Client: The target is prefoldin subunit 4 from Pentapetalae: MQQGGGSDAEVTWEDQQNINKFGRLNNRFHELEDEIKFAKETNENLEDASNELILTDEEVVRLQIGEVFAHVPKEEVETRIEEMKEANSKNLEKLEEEKESILTQMAELKKILMTKGRFGFK

The starting binder is a nanobody, numbered sequentially like the target: EVQLVESGGGLVQAGESLRLSCAASGSIFFKSLVGWYRQPPGKQREGVAAINSSNKASYAESVKGRFAISKANAKNTVYLQMNSLRPEDTAVYYCKVIGRRGSYWGQGTQVTVSS

The two are predicted to dock like this:
Amino acid sequence: MQQGGGSDAEVTWEDQQNINKFGRLNNRFHELEDEIKFAKETNENLEDASNELILTDEEVVRLQIGEVFAHVPKEEVETRIEEMKEANSKNLEKLEEEKESILTQMAELKKILMTKGRFGFK
Amino acid sequence: EVQLVESGGGLVQAGESLRLSCAASGSIFFKSLVGWYRQPPGKQREGVAAINSSNKASYAESVKGRFAISKANAKNTVYLQMNSLRPEDTAVYYCKVIGRRGSYWGQGTQVTVSS
Repeated sequence: MQQGGGSDAEVTWEDQQNINKFGRLNNRFHELEDEIKFAKETNENLEDASNELILTDEEVVRLQIGEVFAHVPKEEVETRIEEMKEANSKNLEKLEEEKESILTQMAELKKILMTKGRFGFK
Repeated sequence: EVQLVESGGGLVQAGESLRLSCAASGSIFFKSLVGWYRQPPGKQREGVAAINSSNKASYAESVKGRFAISKANAKNTVYLQMNSLRPEDTAVYYCKVIGRRGSYWGQGTQVTVSS
């Protein structure tokens, strides 16, 4: 297989692979932004629910589980919501770490492609 | 082993202000939901104010606009600023911290508002 010894005017096979990888990373970046937004909104909703539970006077609350209601001690629901917030916060942390990694990789590819005059495609 | 200690209660006249403090051992407030409750004489304990891990505050309608909850993470302390106090605000005030393993209550601090 011939490695492309292409002219400065031609896109090499290596250039095409880097262009494609940048495109995949860019797509994943936008997916991550949506996932991060959803995770933040989920935490906000859980925070609001927790605050409202403190302000209710009832010691037993009704929870909908599918099509039925269960009477559950308020403190149990409060604890469960705190568990959900912690789990979602850990998920959010992982998403932010992946986003940082993707931004680093895209910056490297952008630098490589700019050196060859290839940047600007997206 | 979380310990909560309320302070700042006392006897005041209507219209005056008090600031309650709730100090906790460790860094529990940083990630925990904190509430202030009160138990008026002869009545059930009721929720007054809450502050969550995102520093969002919520208030019972009876105290909205008069009370303010805040926290000082560096001091591991939550405050309840109570302004324009009324005789009906007379109660034992408790702080409560809600974590994933259950809730923790302080011992309470008495607030008495005379006319």

Consultant: Every structure and binding outcome here is predicted, and none is measured.

Client: The first step is Ala50→Trp in the binder's CDR2, where alanine rests against the target's Asn51 and Ile54. Will it let the binder engage more strongly?

Consultant: No, less strongly, the prediction says. No reliable bound arrangement emerges, probably because the large indole ring has too little room. The starting design remains the baseline.

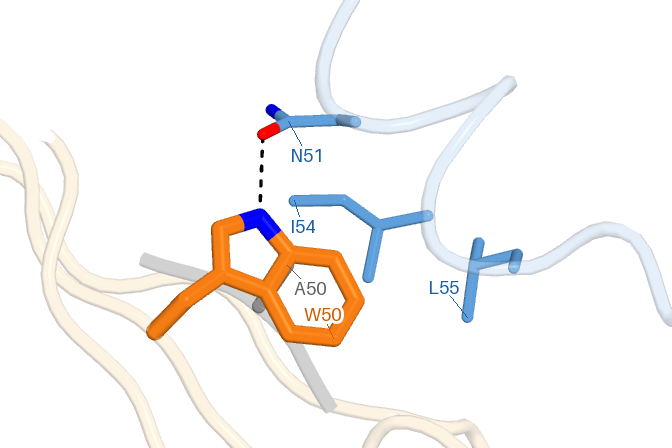
Ala50→Trp beside Asn51, Ile54 and Leu55, with the old side chain gray, the new one orange and target residues blue. Throughout, dashed lines are the polar contacts of just the one model drawn; the text counts only contacts that most of the models share.

Client: Next is Asn52→Ile/Lys96→Arg. In CDR2, Asn52 hydrogen-bonds to the target's Glu47 and touches Asn51; in CDR3, Lys96 forms salt bridges with Glu75 and Glu78. Is binding diminished?

Consultant: Yes, predicted binding is diminished, and the binder's placement becomes uncertain. Isoleucine's side chain cannot hydrogen-bond, and arginine keeps the charge but changes its shape. Either could be responsible, and neither is kept.

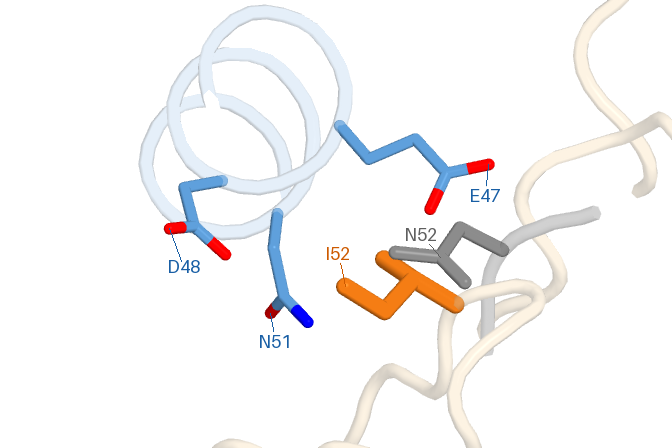
Asn52→Ile near the target's Glu47, Asp48 and Asn51.

Client: In CDR1, Leu33 lies against the target's Ser50 and Ile54, while CDR3's Arg100 makes a salt bridge with Glu86. Is Leu33→Phe/Arg100→His worse at binding than the baseline?

Consultant: Yes, it is predicted to be worse, with no convincing docked structure. Phenylalanine may crowd the helix, or the mostly neutral histidine may replace arginine poorly. The baseline stands.

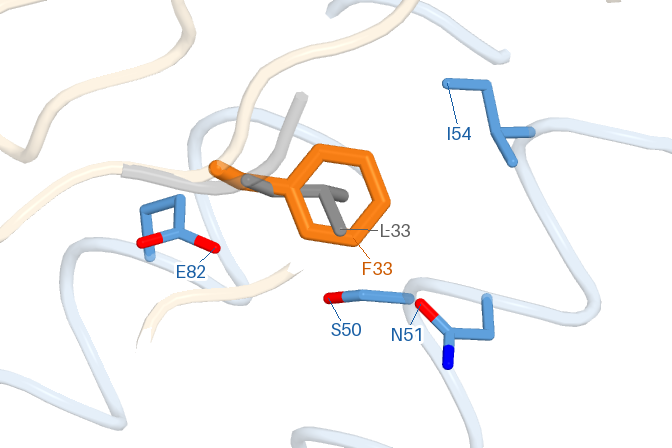
Leu33→Phe with the target's Ser50, Asn51, Ile54 and Glu82.

Client: Gly99 in CDR3 only grazes the target's Thr79 and Glu82. Can Gly99→Glu out-bind the baseline?

Consultant: Yes, in the prediction it can, and it becomes the new baseline. Glu99 still just brushes those residues. The binder's Arg100 shifts its packing from Glu86 to Glu83, keeping its salt bridge, and Asn52 loses a hydrogen bond to Glu47. These contacts don't explain the gain, though replacing glycine may steady the loop.

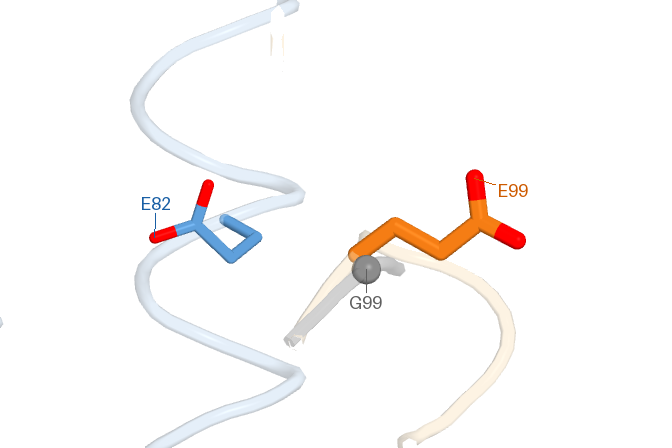
Gly99→Glu near the target's Glu82.

Client: Now Ala57→Tyr/Arg100→Glu. CDR2's Ala57 hardly reaches the target's Asn51, while Arg100 touches Glu83 and pairs with Glu86. True or false: this makes a weaker binder.

Consultant: True, it is predicted to weaken, and no dependable complex appears. Glutamate at 100 would face an acidic patch, so repulsion is plausible, but the bulky tyrosine may contribute. Both are dropped.

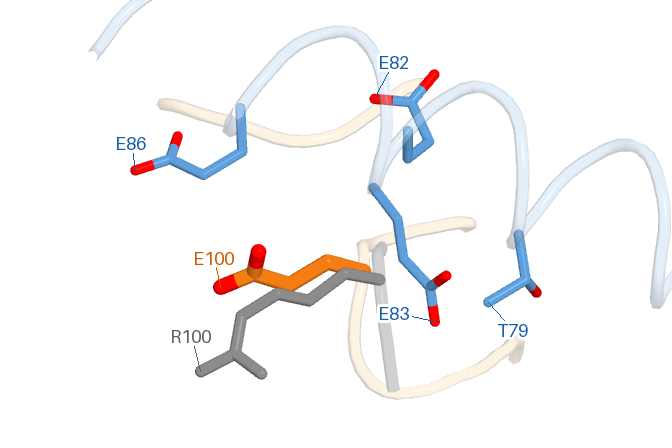
Arg100→Glu facing the target's Thr79, Glu82, Glu83 and Glu86.

Client: CDR3's Ile98 sits against the target's Ile54 and Glu78, and Arg100 still meets Glu83 and Glu86. With Ile98→Val/Arg100→Pro, would the binder hold on more firmly?

Consultant: Yes, more firmly as modelled, and both mutations join the baseline. Val98 contacts Glu78, Thr79 and Glu82, and Pro100 lies against Glu82, Glu83 and Glu86. Hydrogen bonds also appear from the binder's Ser54 backbone to Glu47 and from framework Trp105 to Glu75. A compact, stiffer loop may fit well enough to outweigh the lost salt bridge, though neither mutation can take sole credit.

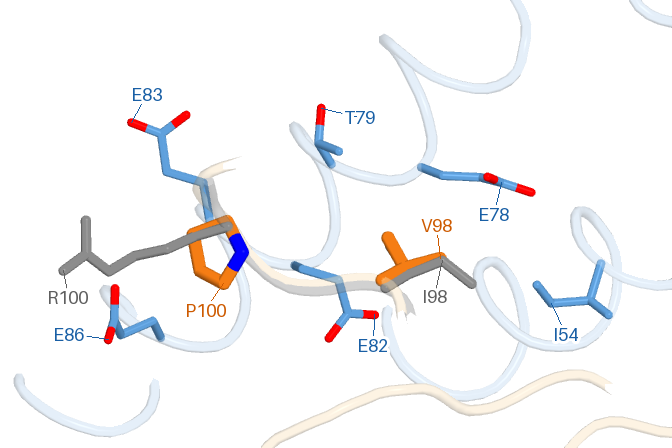
Ile98→Val/Arg100→Pro with the target's Ile54, Glu78, Thr79, Glu82, Glu83 and Glu86.

Client: CDR1's Lys31 makes only glancing contact with the target's Glu82. Will Lys31→Arg let the binder engage more strongly?

Consultant: No, about as strongly, by prediction. Arginine finds no lasting partner, which suggests this position is peripheral. The baseline keeps lysine.

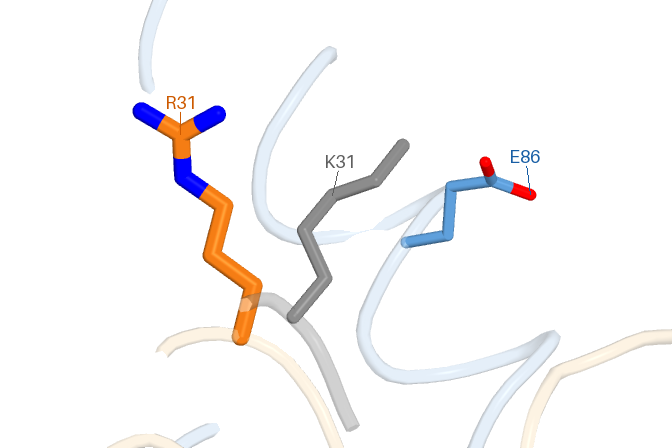
Lys31→Arg with the target's Glu86.

Client: In CDR3, Val98 touches the target's Glu78, Thr79 and Glu82, and Ser103 hydrogen-bonds to Glu75. Is binding diminished in Val98→Leu/Ser103→Pro?

Consultant: Yes, predicted binding falls sharply. Leu98 loses Thr79, and Pro103 touches Glu75 but cannot donate a hydrogen bond. Over in CDR2, Asn52 loses its bonds to Asn51 and the Glu47 backbone. Reshaping CDR3 may shift the whole binder, though either mutation could be the cause. Neither stays.

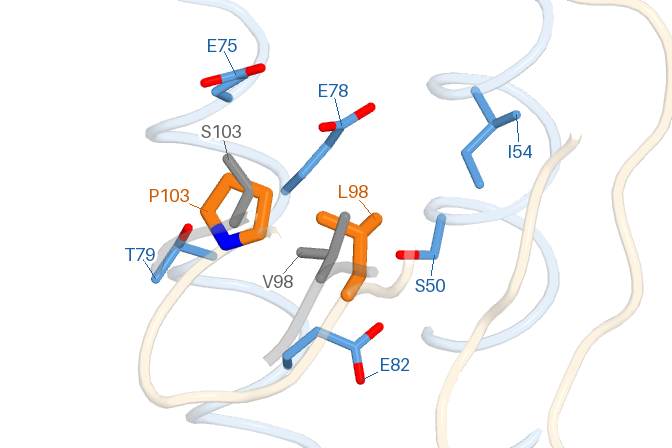
Val98→Leu/Ser103→Pro with the target's Ser50, Ile54, Glu75, Glu78, Thr79 and Glu82.

Client: CDR2's Ser58 nestles against the target's Asn51 and hydrogen-bonds to it. Is Ser58→Thr worse than the baseline?

Consultant: Yes, the prediction is worse, so serine stays. Threonine keeps the bond and reaches the target's Leu55, but the binder's Ala50 loses Asn51. Backbone-mediated bonds from Asn52 and Ser54 to Glu47 also go, although Asn52 bonds to Glu47 another way. The extra methyl seems to nudge CDR2 out of position.

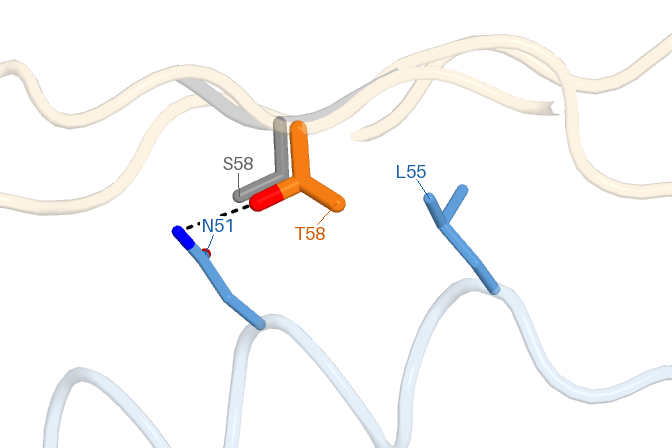
Ser58→Thr beside the target's Asn51 and Leu55.

Client: Also in CDR2, Ile51 skims the target's Asn51, and Ser53 hydrogen-bonds to Glu47. Can Ile51→Trp/Ser53→Ala out-bind the baseline?

Consultant: No, it ties in the prediction, and the baseline is unchanged. Trp51 stays at the margin, while Ala53 bonds to Glu47 through its backbone, which may make the serine hydroxyl dispensable.

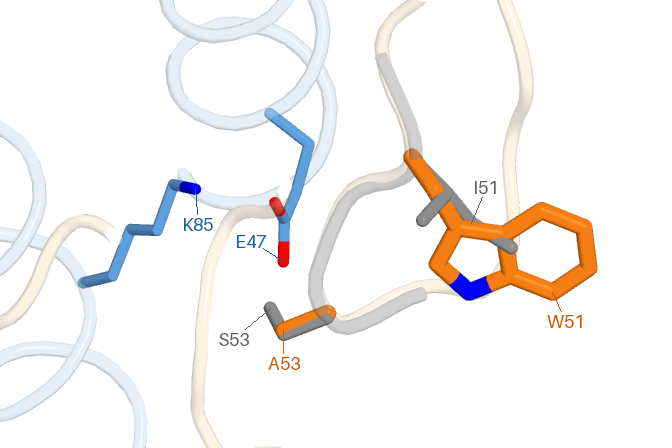
Ile51→Trp/Ser53→Ala with the target's Glu47 and Lys85.

Client: The binder's Ala50 rests on the target's Asn51 and Ile54, and its Ser54 holds Glu47 through both backbone and side chain. True or false: Ala50→Gln/Ser54→Arg makes a weaker binder.

Consultant: True, it is predicted to be much weaker, with no trustworthy placement. Arginine might seem a natural partner for Glu47, but both mutations put long side chains where small ones fit closely. Crowding at either site could explain it, and both are discarded.

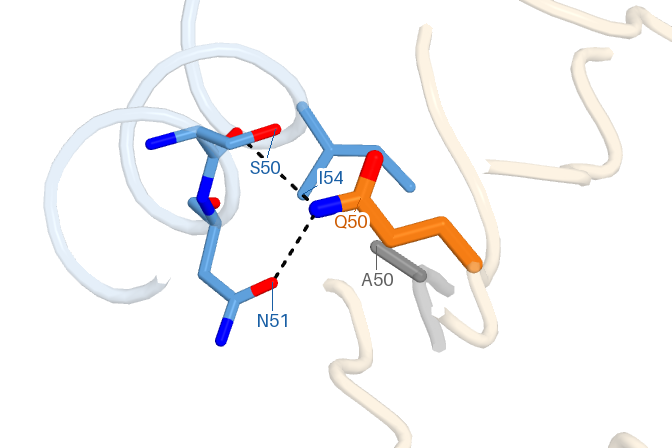
Ala50→Gln beside the target's Ser50, Asn51 and Ile54.

Client: With Ala50→Ile alone, at that same contact with the target's Asn51 and Ile54, would the binder hold on more firmly?

Consultant: No, far less firmly as modelled. Isoleucine touches the same residues, but the binder's Asn52 loses its packing on Asn51, and Asn52 and Ser54 lose their backbone-mediated bonds to Glu47. Asn52 gains a different bond to Glu47, apparently to little effect. With the tryptophan and glutamine results, this suggests that bulk here pushes CDR2 off the helix. Alanine stays.

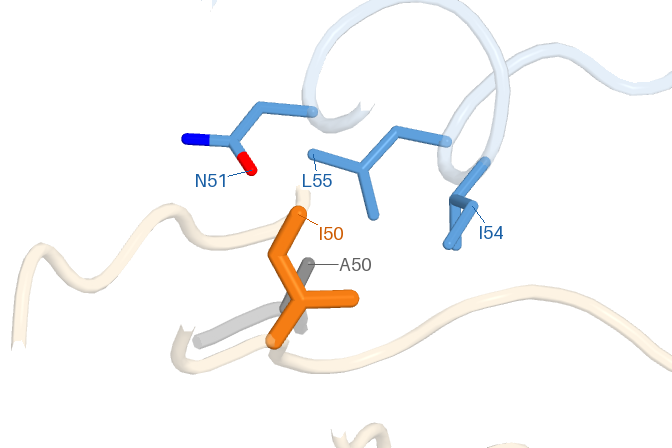
Ala50→Ile against the target's Asn51, Ile54 and Leu55.

Client: CDR1's Leu33 contacts the target's Ser50 and Ile54. Will Leu33→Val let the binder engage more strongly?

Consultant: Yes, more strongly by prediction, making this the baseline. Valine keeps both contacts and adds Glu82. The binder's Ser53 gains a hydrogen bond to Lys85, although its Lys96 now sits near the like-charged Lys74. A shorter side chain probably lets the surfaces settle closer, consistent with the poor showing of the phenylalanine variant.

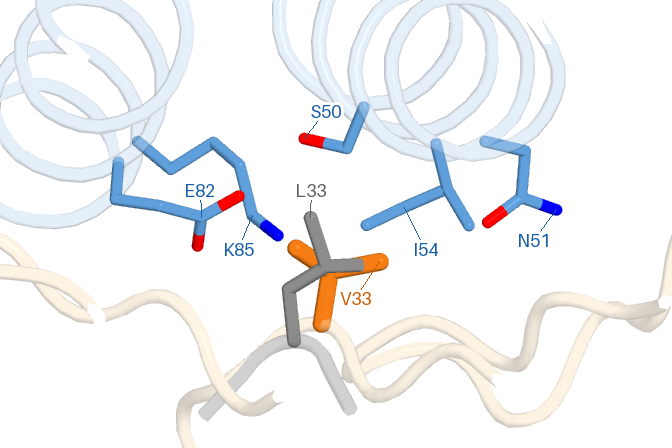
Leu33→Val among the target's Ser50, Asn51, Ile54, Glu82 and Lys85.

Client: CDR2's Asn52 touches the target's Glu47 and Asn51, hydrogen-bonding to the backbone of the first and to the second. Is binding diminished with Asn52→Thr?

Consultant: Yes, diminished in the prediction, so asparagine remains. Threonine bonds to Glu47 but loses Asn51. The binder's Ser53 gives up its backbone bond to Glu47 and its bond to Lys85, and Ser54 no longer packs against Glu47. Asparagine's amide seems to bridge neighbouring helical turns in a way that neither threonine nor isoleucine can.

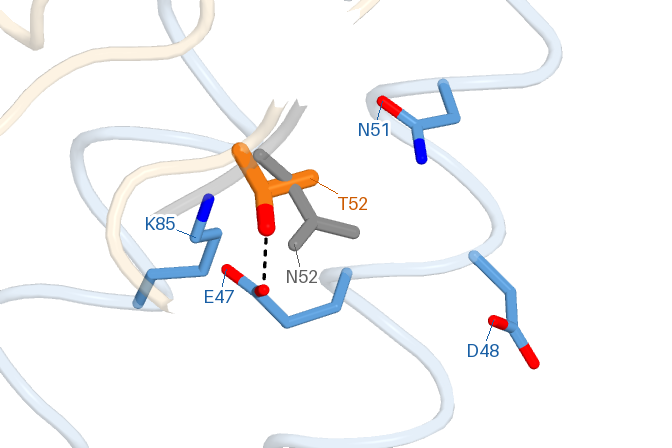
Asn52→Thr with the target's Glu47, Asp48, Asn51 and Lys85.

Client: The binder's Ser53 now hydrogen-bonds to the target's Glu47 and Lys85, and Ser58 to Asn51. Is Ser53→Ala/Ser58→Asp worse than the baseline?

Consultant: No, their predicted binding is comparable, and the baseline holds. Ala53 retains only the backbone bond to Glu47, and Ser54 loses its own backbone bond there. Asp58 keeps serine's contacts with Asn51, perhaps fitting because it lacks threonine's branch next to the backbone. Again the hydroxyl at 53 looks optional.

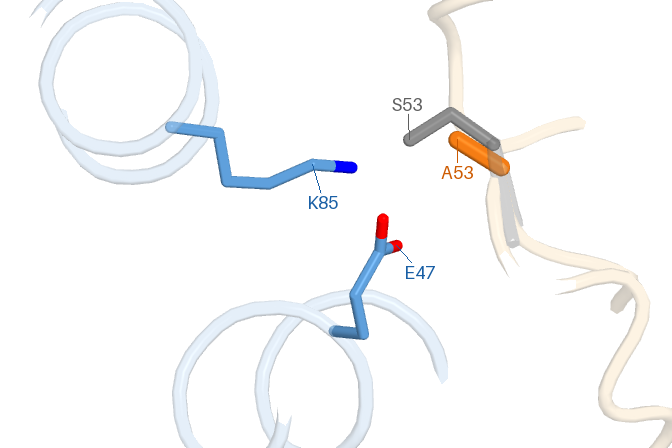
Ser53→Ala near the target's Glu47 and Lys85.

Client: CDR2's Asn55 has no persistent contact with the target. Can Asn55→Asp out-bind the baseline?

Consultant: No, a tie is predicted. Aspartate makes no stable contact either, so its charge is probably too distant to matter. It is not carried forward.

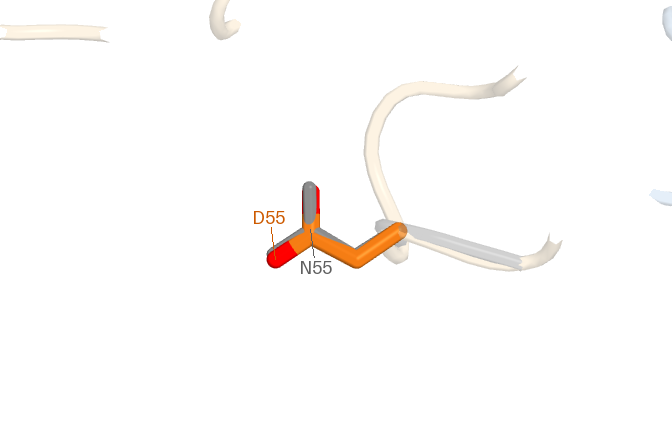
Asn55→Asp, with no target residue close enough to be drawn.

Client: CDR3's Pro100 lies against the target's Glu82, Glu83 and Glu86. True or false: Pro100→Gly makes a weaker binder.

Consultant: True, predicted binding weakens, so proline stays. Glycine merely brushes Thr79, Glu82 and Glu83, and the binder's Ser53 loses its bond to Lys85. Proline's ring probably supplies both contact surface and rigidity that glycine lacks.

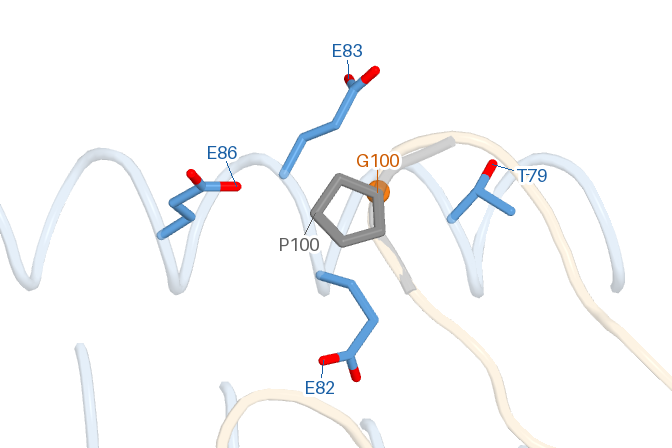
Pro100→Gly with the target's Thr79, Glu82, Glu83 and Glu86.

Client: Which design is best overall?

Consultant: The one carrying Leu33→Val/Ile98→Val/Gly99→Glu/Arg100→Pro. It is predicted to bind far better than the start, with moderate confidence in its interface: EVQLVESGGGLVQAGESLRLSCAASGSIFFKSVVGWYRQPPGKQREGVAAINSSNKASYAESVKGRFAISKANAKNTVYLQMNSLRPEDTAVYYCKVVEPRGSYWGQGTQVTVSS

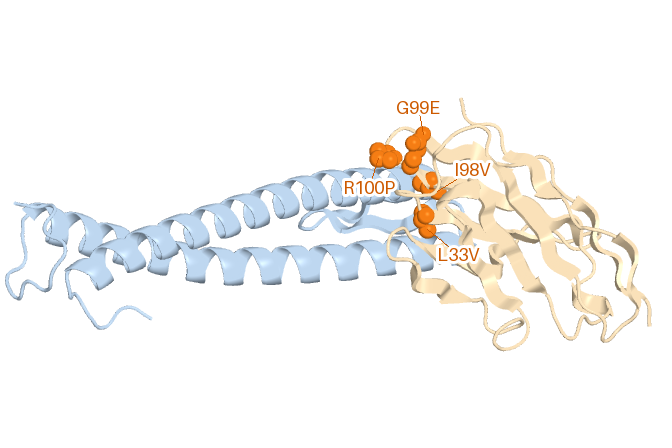
The whole final complex, with the target pale blue, the binder pale orange and the side chains that differ from the start as orange spheres.

Client: What does this target want from a binder?

Consultant: The predictions favor a close fit against two helical stretches. On the first, the target's Ile54 takes small hydrophobic side chains at binder positions 33 and 50, valine and alanine, alongside framework Tyr37. Its Glu47 and Asn51 take hydrogen bonds from CDR2, where asparagine at 52 and a short polar residue at 58 are preferred, supported by Ser54. The binder's Lys56 pairs with Asp48.

On the second, acidic stretch, the binder's Lys96 pairs with Glu75 and Glu78, while Ser103 and Trp105 hydrogen-bond to Glu75, though none of these is varied alone. Compact Val98 and rigid Pro100 cover the surface from Glu78 to Glu86, so an acidic patch need not be met everywhere with positive charge. Glu99 is favored without a clear contact to explain it.

Binder positions 31, 51, 53 and 55 appear to tolerate the changes tried. The predictions argue against bulk at 50, threonine at 52 or 58, and glycine at 100. Less certainly, since they come paired with other mutations, they also disfavor larger residues at 33, 54 or 98, glutamate at 100 and proline at 103.